The target is a bacterial NAD(P)-dependent dehydrogenase of the short-subunit alcohol dehydrogenase family. Its site is a largely nonpolar surface formed by helices, a strand and adjoining loops near the start of the chain, and the binder is a nanobody. Nothing here rests on measurement: all structures and effects are predicted.

The target sequence: MDVLINSAGIAALAPAEELSLDAWNRTMAVNLSGTFFMSQAVGRHMLAAGRGKIINLASQAASVGLVEHAAYCASKAGVVGLTKVLATEWAGRGVTANCISPTVVLTDLGRKAWAGEKGEAAKREIPVGRFALPREVAGAALFLASGASDMINGADLVVDGGYTIR

The starting nanobody: QVQLQESGGGLVQPGGSLRLSCAASGRFSQIIQMSWFRQAPGKEREFVAVASWTGTSPFYADSVQGRFTVSRDDAKNTVYLQMNSLKPEDTAVYYCAILVLGESGRVQRYWGQGTQVTVSA

Numbering runs sequentially along each chain, without an antibody scheme. At the outset, the binder's CDR1 and CDR3 meet the target's helical stretch from Asn25 to Met38, while CDR2 reaches from Ala8 to Met46. Each step makes replacements in the binder and is compared with the incumbent, the best design so far.

For the S29G+R109H variant, we'd expect binding to be much weaker than the starting design's. Ser29 in CDR1 hydrogen-bonds to the target's Arg26 through both side chain and backbone, whereas Arg109 in CDR3 only grazes Phe37 and Gln40. Glycine removes a hydroxyl and may loosen the loop, but the variant has no reliable placement on the target, and neither replacement can be singled out.

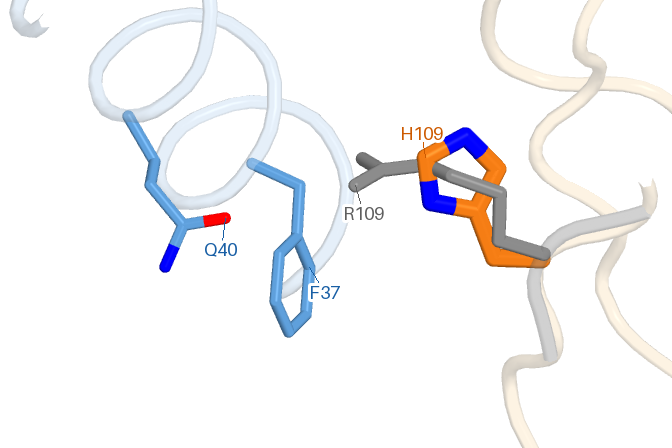
R109H near the target's Phe37 and Gln40, overlaid on the earlier pose, with the old side chain gray, the new one orange and target residues blue. Throughout, dashed lines are the polar contacts of just the one model drawn; the discussion ignores those that don't recur across predictions.

Consider I32Q+T54Y, which is predicted to worsen binding greatly. The binder's Ile32 rests on the target's Ala29, and Thr54 in CDR2 on Ala8. No dependable complex emerges. A polar amide and a bulky ring may both be poor partners for these small nonpolar side chains.

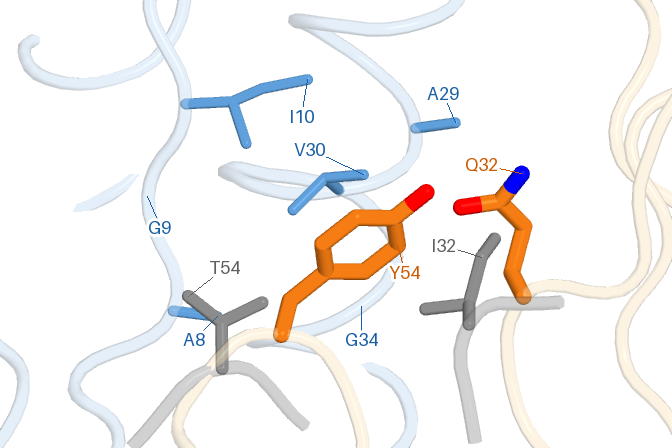
I32Q and T54Y with the target's Ala8, Ile10, Ala29 and Val30.

With P58T+R109E installed, the nanobody is predicted to be a far superior binder, and it becomes the incumbent. Thr58 in CDR2 brushes the target's Leu4, where proline made no lasting contact, and Glu109 gives up arginine's faint touch. The larger changes lie elsewhere: the binder's Gln33 gains contact with Phe37 and hydrogen-bonds to the Met38 backbone, and Ser57 bonds to the Ile5 backbone, although Trp53 leaves Val30 and the backbone hydrogen bonds from Gly55 and Asp62 disappear. Removing proline may let CDR2 resettle, but the charge reversal could matter too.

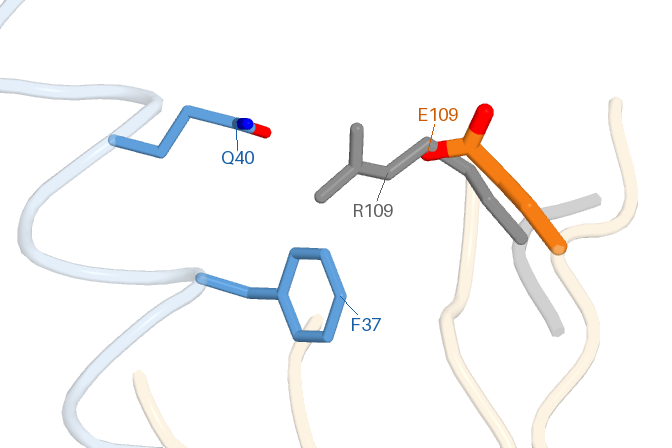
R109E beside the target's Phe37 and Gln40.

It is through S52G that the binder is next modified, and its predicted affinity falls sharply. Ser52 in CDR2 lightly touches the target's Ala8 and Met38; glycine keeps only the touch on Met38. Around it, the binder's Trp53 gains Ile10 and Val30, while Thr54 loses its hold on Val30 and Ser57 a hydrogen bond to the Ser7 backbone. This mixed exchange does not readily explain so large a drop.

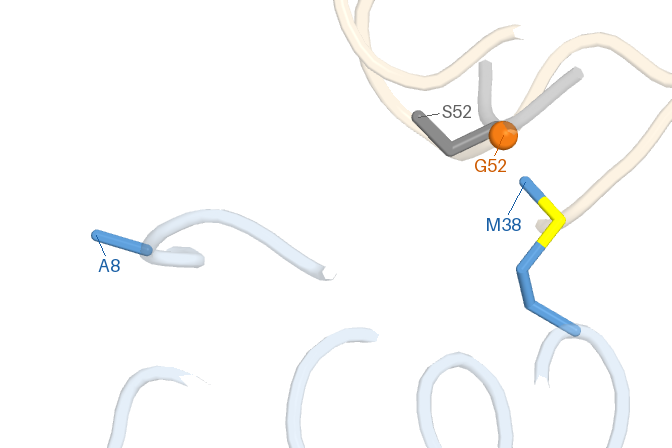
S52G with the target's Ala8 and Met38.

Relative to the incumbent, Q30S is predicted to bind more weakly. Gln30 in CDR1 hydrogen-bonds to the target's Arg26 and lies against Val30, while serine hardly reaches Arg26. The neighboring Ser29 also loses its backbone bond to that arginine, and a salt bridge gained between the binder's Asp62 and the target's Arg51 does not compensate. We infer that position 30 needs to engage Arg26 firmly.

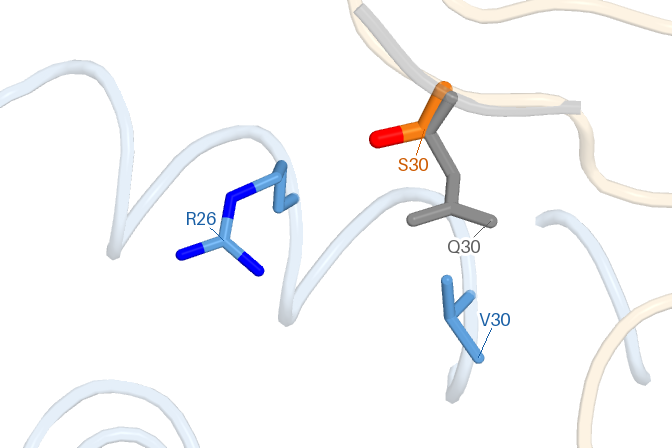
Q30S facing the target's Arg26 and Val30.

T54V is worth a look, because it severely impairs predicted binding. In the incumbent, Thr54 sits against the target's Val30; with valine, no credible bound arrangement is found. The two side chains have nearly the same shape, so threonine's hydroxyl may matter, perhaps for the loop's conformation. The nonpolar contact alone does not explain the result.

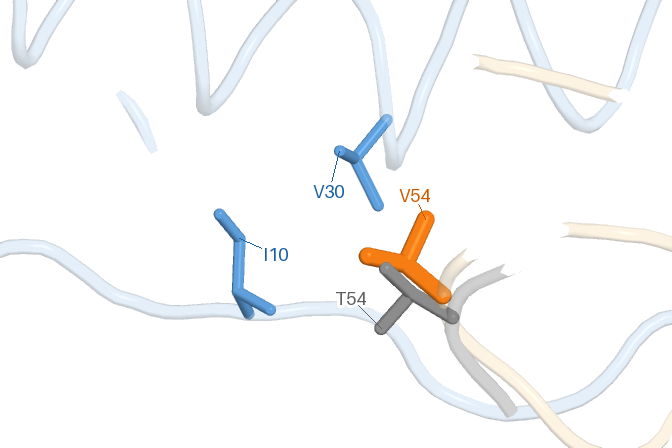
T54V near the target's Ile10 and Val30.

For the F59L+L99I+G105S variant, we'd expect much weaker binding than the incumbent's. Phe59 in CDR2 spreads over the target's Val3, Val42, His45 and Met46. In CDR3, Leu99 leans on Phe37 and Gly105 skims Asn25. The variant's placement is uncertain. Losing the broad aromatic ring is a plausible cause, though either CDR3 replacement might also distort that loop.

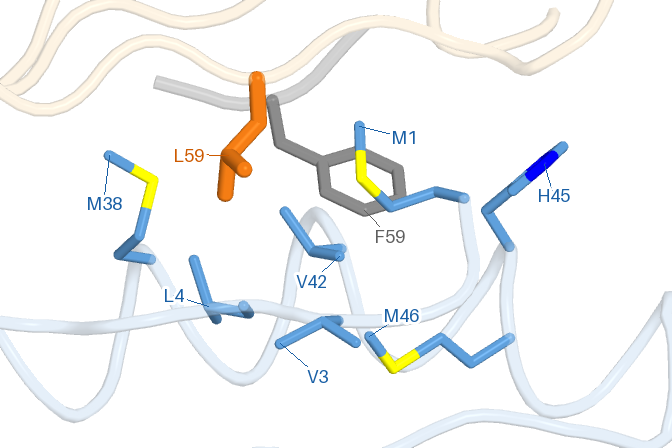
F59L among the target's Val3, Val42, His45 and Met46.

Consider Q33M, which is predicted to improve binding and yields the new incumbent. Gln33 in CDR1 contacts the target's Phe37 and hydrogen-bonds to the Met38 backbone. Methionine gives up that bond but nestles against both residues, and the binder's Ser52 now settles on Met38 as well. Since this replacement stands alone, the gain belongs to it: a flexible nonpolar chain apparently suits this greasy patch better than an amide of similar length.

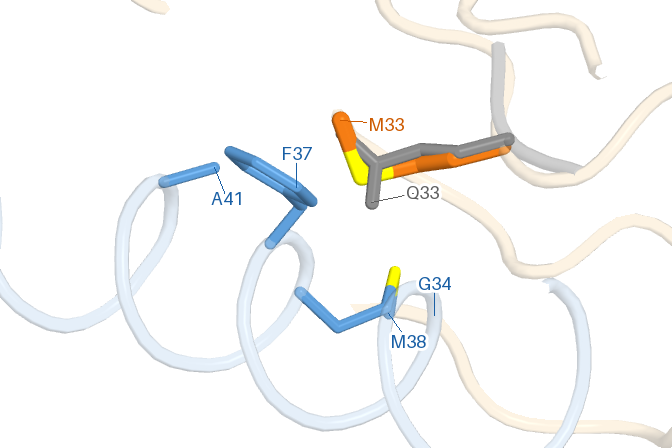
Q33M against the target's Phe37 and Met38.

With T54L+F59K installed, the nanobody is expected to be a far inferior binder. Thr54 contacts the target's Val30, and Phe59 now covers Met1 as well as Val3, Val42, His45 and Met46. The variant finds no convincing position. Lysine would bring a charge into mostly nonpolar surroundings, while leucine, like valine earlier, lacks threonine's hydroxyl; either could be responsible.

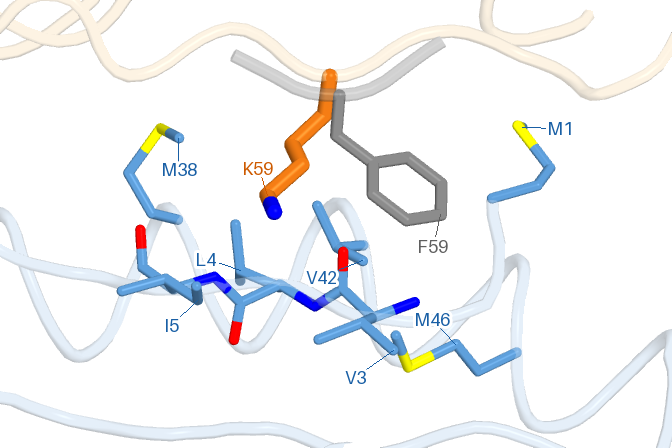
F59K, overlaid on the earlier pose, with the target's Met1, Val3, Val42 and Met46.

It is through V50M+L101M that the binder is modified now, and its computed affinity falls steeply. Val50 in CDR2 abuts the target's Met38, and Leu101 in CDR3 lies along Asn25, Arg26 and Ala29. No trustworthy complex results. Both replacements stay nonpolar, so shape is the likelier problem; a longer side chain at position 50 might crowd Met38.

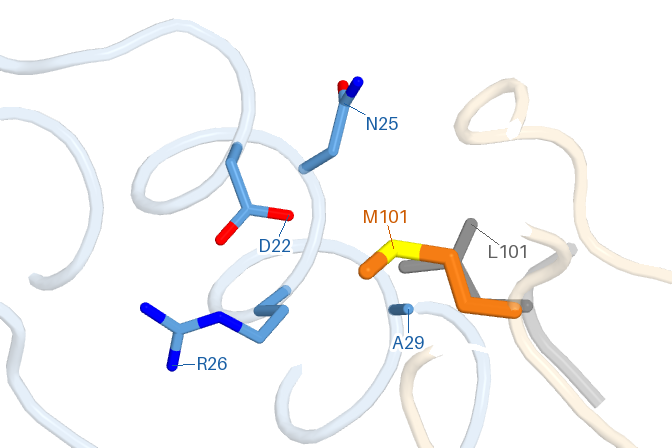
L101M near the target's Asn25, Arg26 and Ala29.

Relative to the incumbent, G55L+L101M is expected to bind less well. Met101 retains leucine's contacts with the target's Asn25, Arg26 and Ala29, while Leu55 in CDR2 loses glycine's slight touch on Ala8. The binder's Thr56 gains a backbone hydrogen bond to Ser7, but Ser52 leaves Met38, Thr54 leaves Val30, and Ser29 loses a bond to Asp22. Leucine may be disturbing the CDR2 turn. That Met101 can fit here also casts suspicion on V50M in the previous step, without proving it.

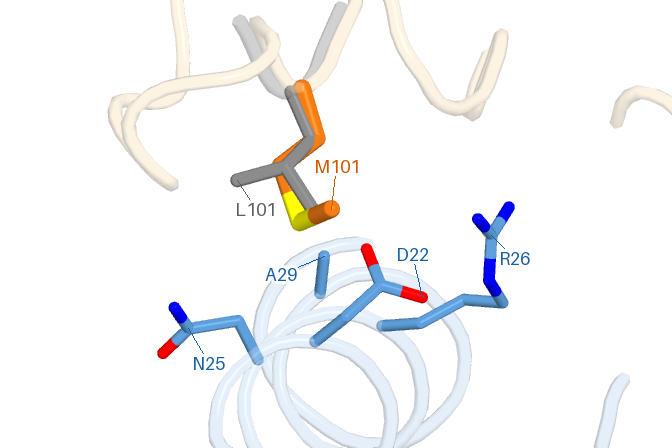
L101M alongside the target's Asp22, Asn25, Arg26 and Ala29.

F59L+L99M is worth a look, because it badly impairs modelled binding. Met99 still meets the target's Phe37, as leucine does. Leu59, however, keeps only Val42 of the patch that phenylalanine covers, abandoning Met1, Val3, His45 and Met46, and the binder's Thr54 slips off Val30. The contacts suggest that position 59 needs breadth as well as nonpolar character, although the replacement is not isolated.

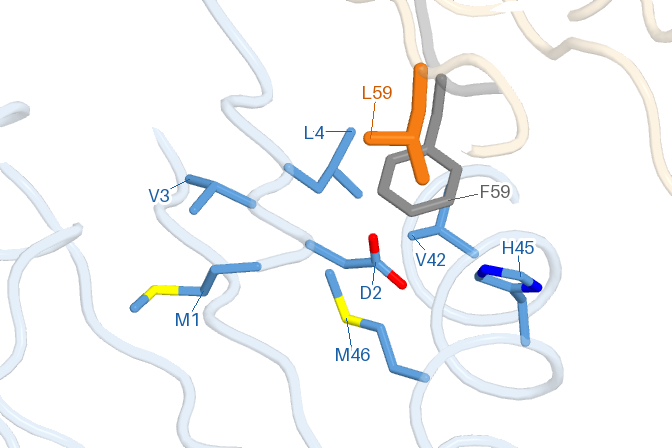
F59L with the target's Met1, Val3, Val42, His45 and Met46.

For the Q30D+M34A+S52G variant, we'd expect stronger binding than the incumbent's, and all three replacements are carried forward. Asp30 trades glutamine's hydrogen bond and Val30 contact for a salt bridge and close packing with the target's Arg26. Position 34 in CDR1 makes no sustained contact before or after, and Gly52 only grazes Met38, on which serine rested. The binder's Ile32 gains Val30 and Trp53 gains Ile10 and Val30, while the Ser29 bond to Asp22, the Thr54 contact with Val30 and the Leu101 contact with Asn25 are lost. The charge pairing is an attractive explanation, but no variant isolates it. Notice that S52G alone was strongly unfavorable, so its effect may depend on its company.

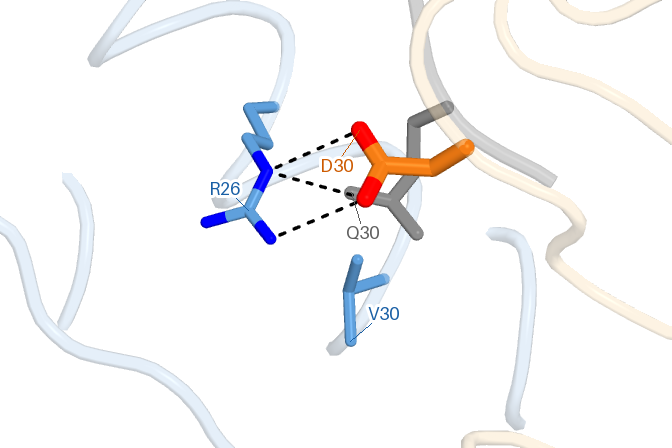
Q30D facing the target's Arg26 and Val30.

Consider I32W, which is predicted to worsen binding drastically. Ile32 fits against the target's Ala29 and Val30, and with tryptophan the binder has no well-defined placement. The indole is probably too large for this close approach to the helix.

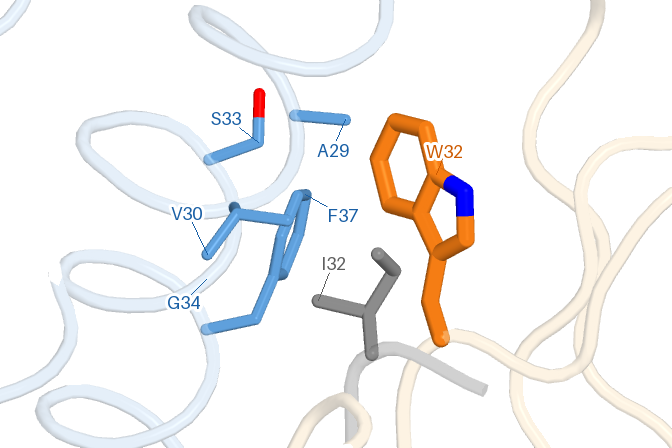
I32W beside the target's Ala29, Val30, Ser33, Gly34 and Phe37.

With D30N+L99F installed, the nanobody is predicted to prove a far inferior binder. Asparagine keeps Asp30's size but removes the charge that pairs with the target's Arg26, and phenylalanine adds bulk where Leu99 meets Phe37. No reliable complex is obtained, so a lost salt bridge and crowding both remain possible causes.

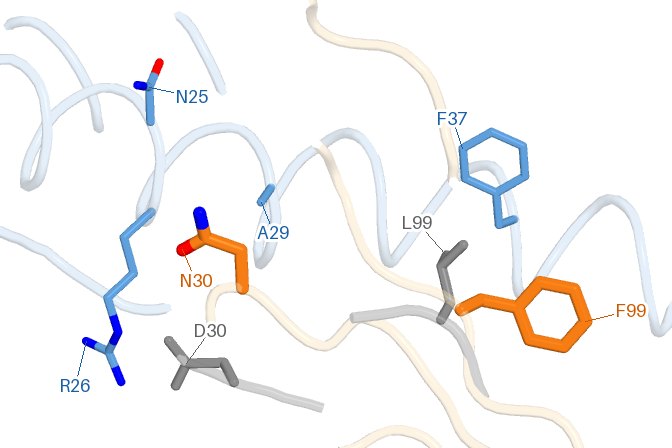
D30N and L99F, overlaid on the earlier pose, with the target's Arg26 and Phe37.

It is through I32Q+W53Y+T56Y that the binder is modified here, and its predicted affinity drops a long way. Gln32 scarcely reaches the target's Ala29 and Val30, on which isoleucine sits snugly. Tyr53 keeps Val30 but loses tryptophan's Ala8 and Ile10. Tyr56 lies on Ala8, where threonine merely brushed Ser7, and the binder's Met33 gains Ala41. Meanwhile, Asp30 and Leu101 stop packing against Arg26, and Val107 leaves Ala29. Thinner nonpolar coverage seems to outweigh the additions.

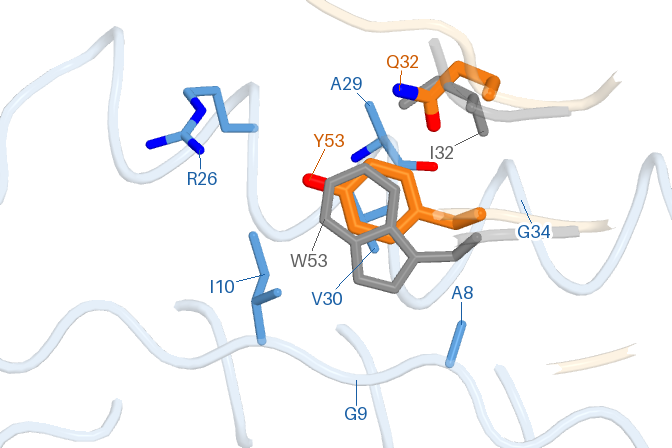
I32Q and W53Y with the target's Ala8, Ile10, Ala29 and Val30.

The best design overall carries Q30D+Q33M+M34A+S52G+P58T+R109E. It is predicted to bind far better than the start, and its interface is modelled with confidence.

Its sequence: QVQLQESGGGLVQPGGSLRLSCAASGRFSDIIMASWFRQAPGKEREFVAVAGWTGTSTFYADSVQGRFTVSRDDAKNTVYLQMNSLKPEDTAVYYCAILVLGESGRVQEYWGQGTQVTVSA

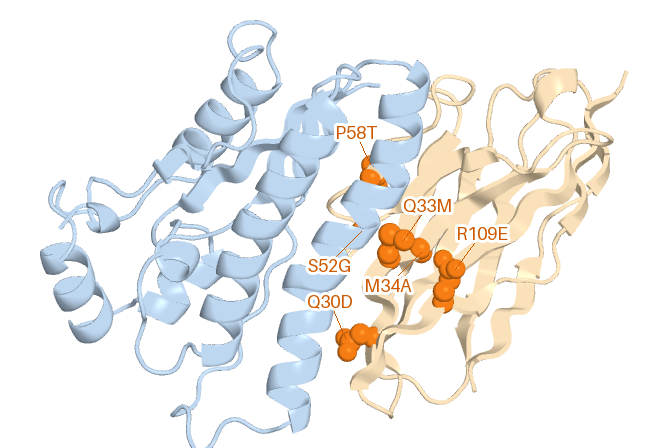
The final complex, with the target pale blue, the binder pale orange and side chains that differ from the start as orange spheres.

For this target, the predictions favor well-fitted nonpolar side chains supported by a few polar anchors. On the binder, that means a compact aliphatic residue at 32 against the target's Ala29 and Val30, methionine at 33 over Phe37 and Met38, and broad aromatics in CDR2: Trp53 across Ala8, Ile10 and Val30, and Phe59 across Met1, Val3, Val42 and Met46. The binder's Val50, Leu99 and Leu101 complete the packing on Met38, Phe37 and the Arg26 and Ala29 pair, respectively. For anchors, the favored design sets Asp30 against the target's Arg26, Asp62 against Arg51, and Ser57 against the Ile5 backbone.

The predictions argue against tryptophan at 32, serine at 30 and valine in place of Thr54. Less certainly, since these come in combinations, they disfavor glutamine at 32, a smaller or charged residue at 59, and neutralizing Asp30. Glycine at 52 is favored only together with its accompanying replacements.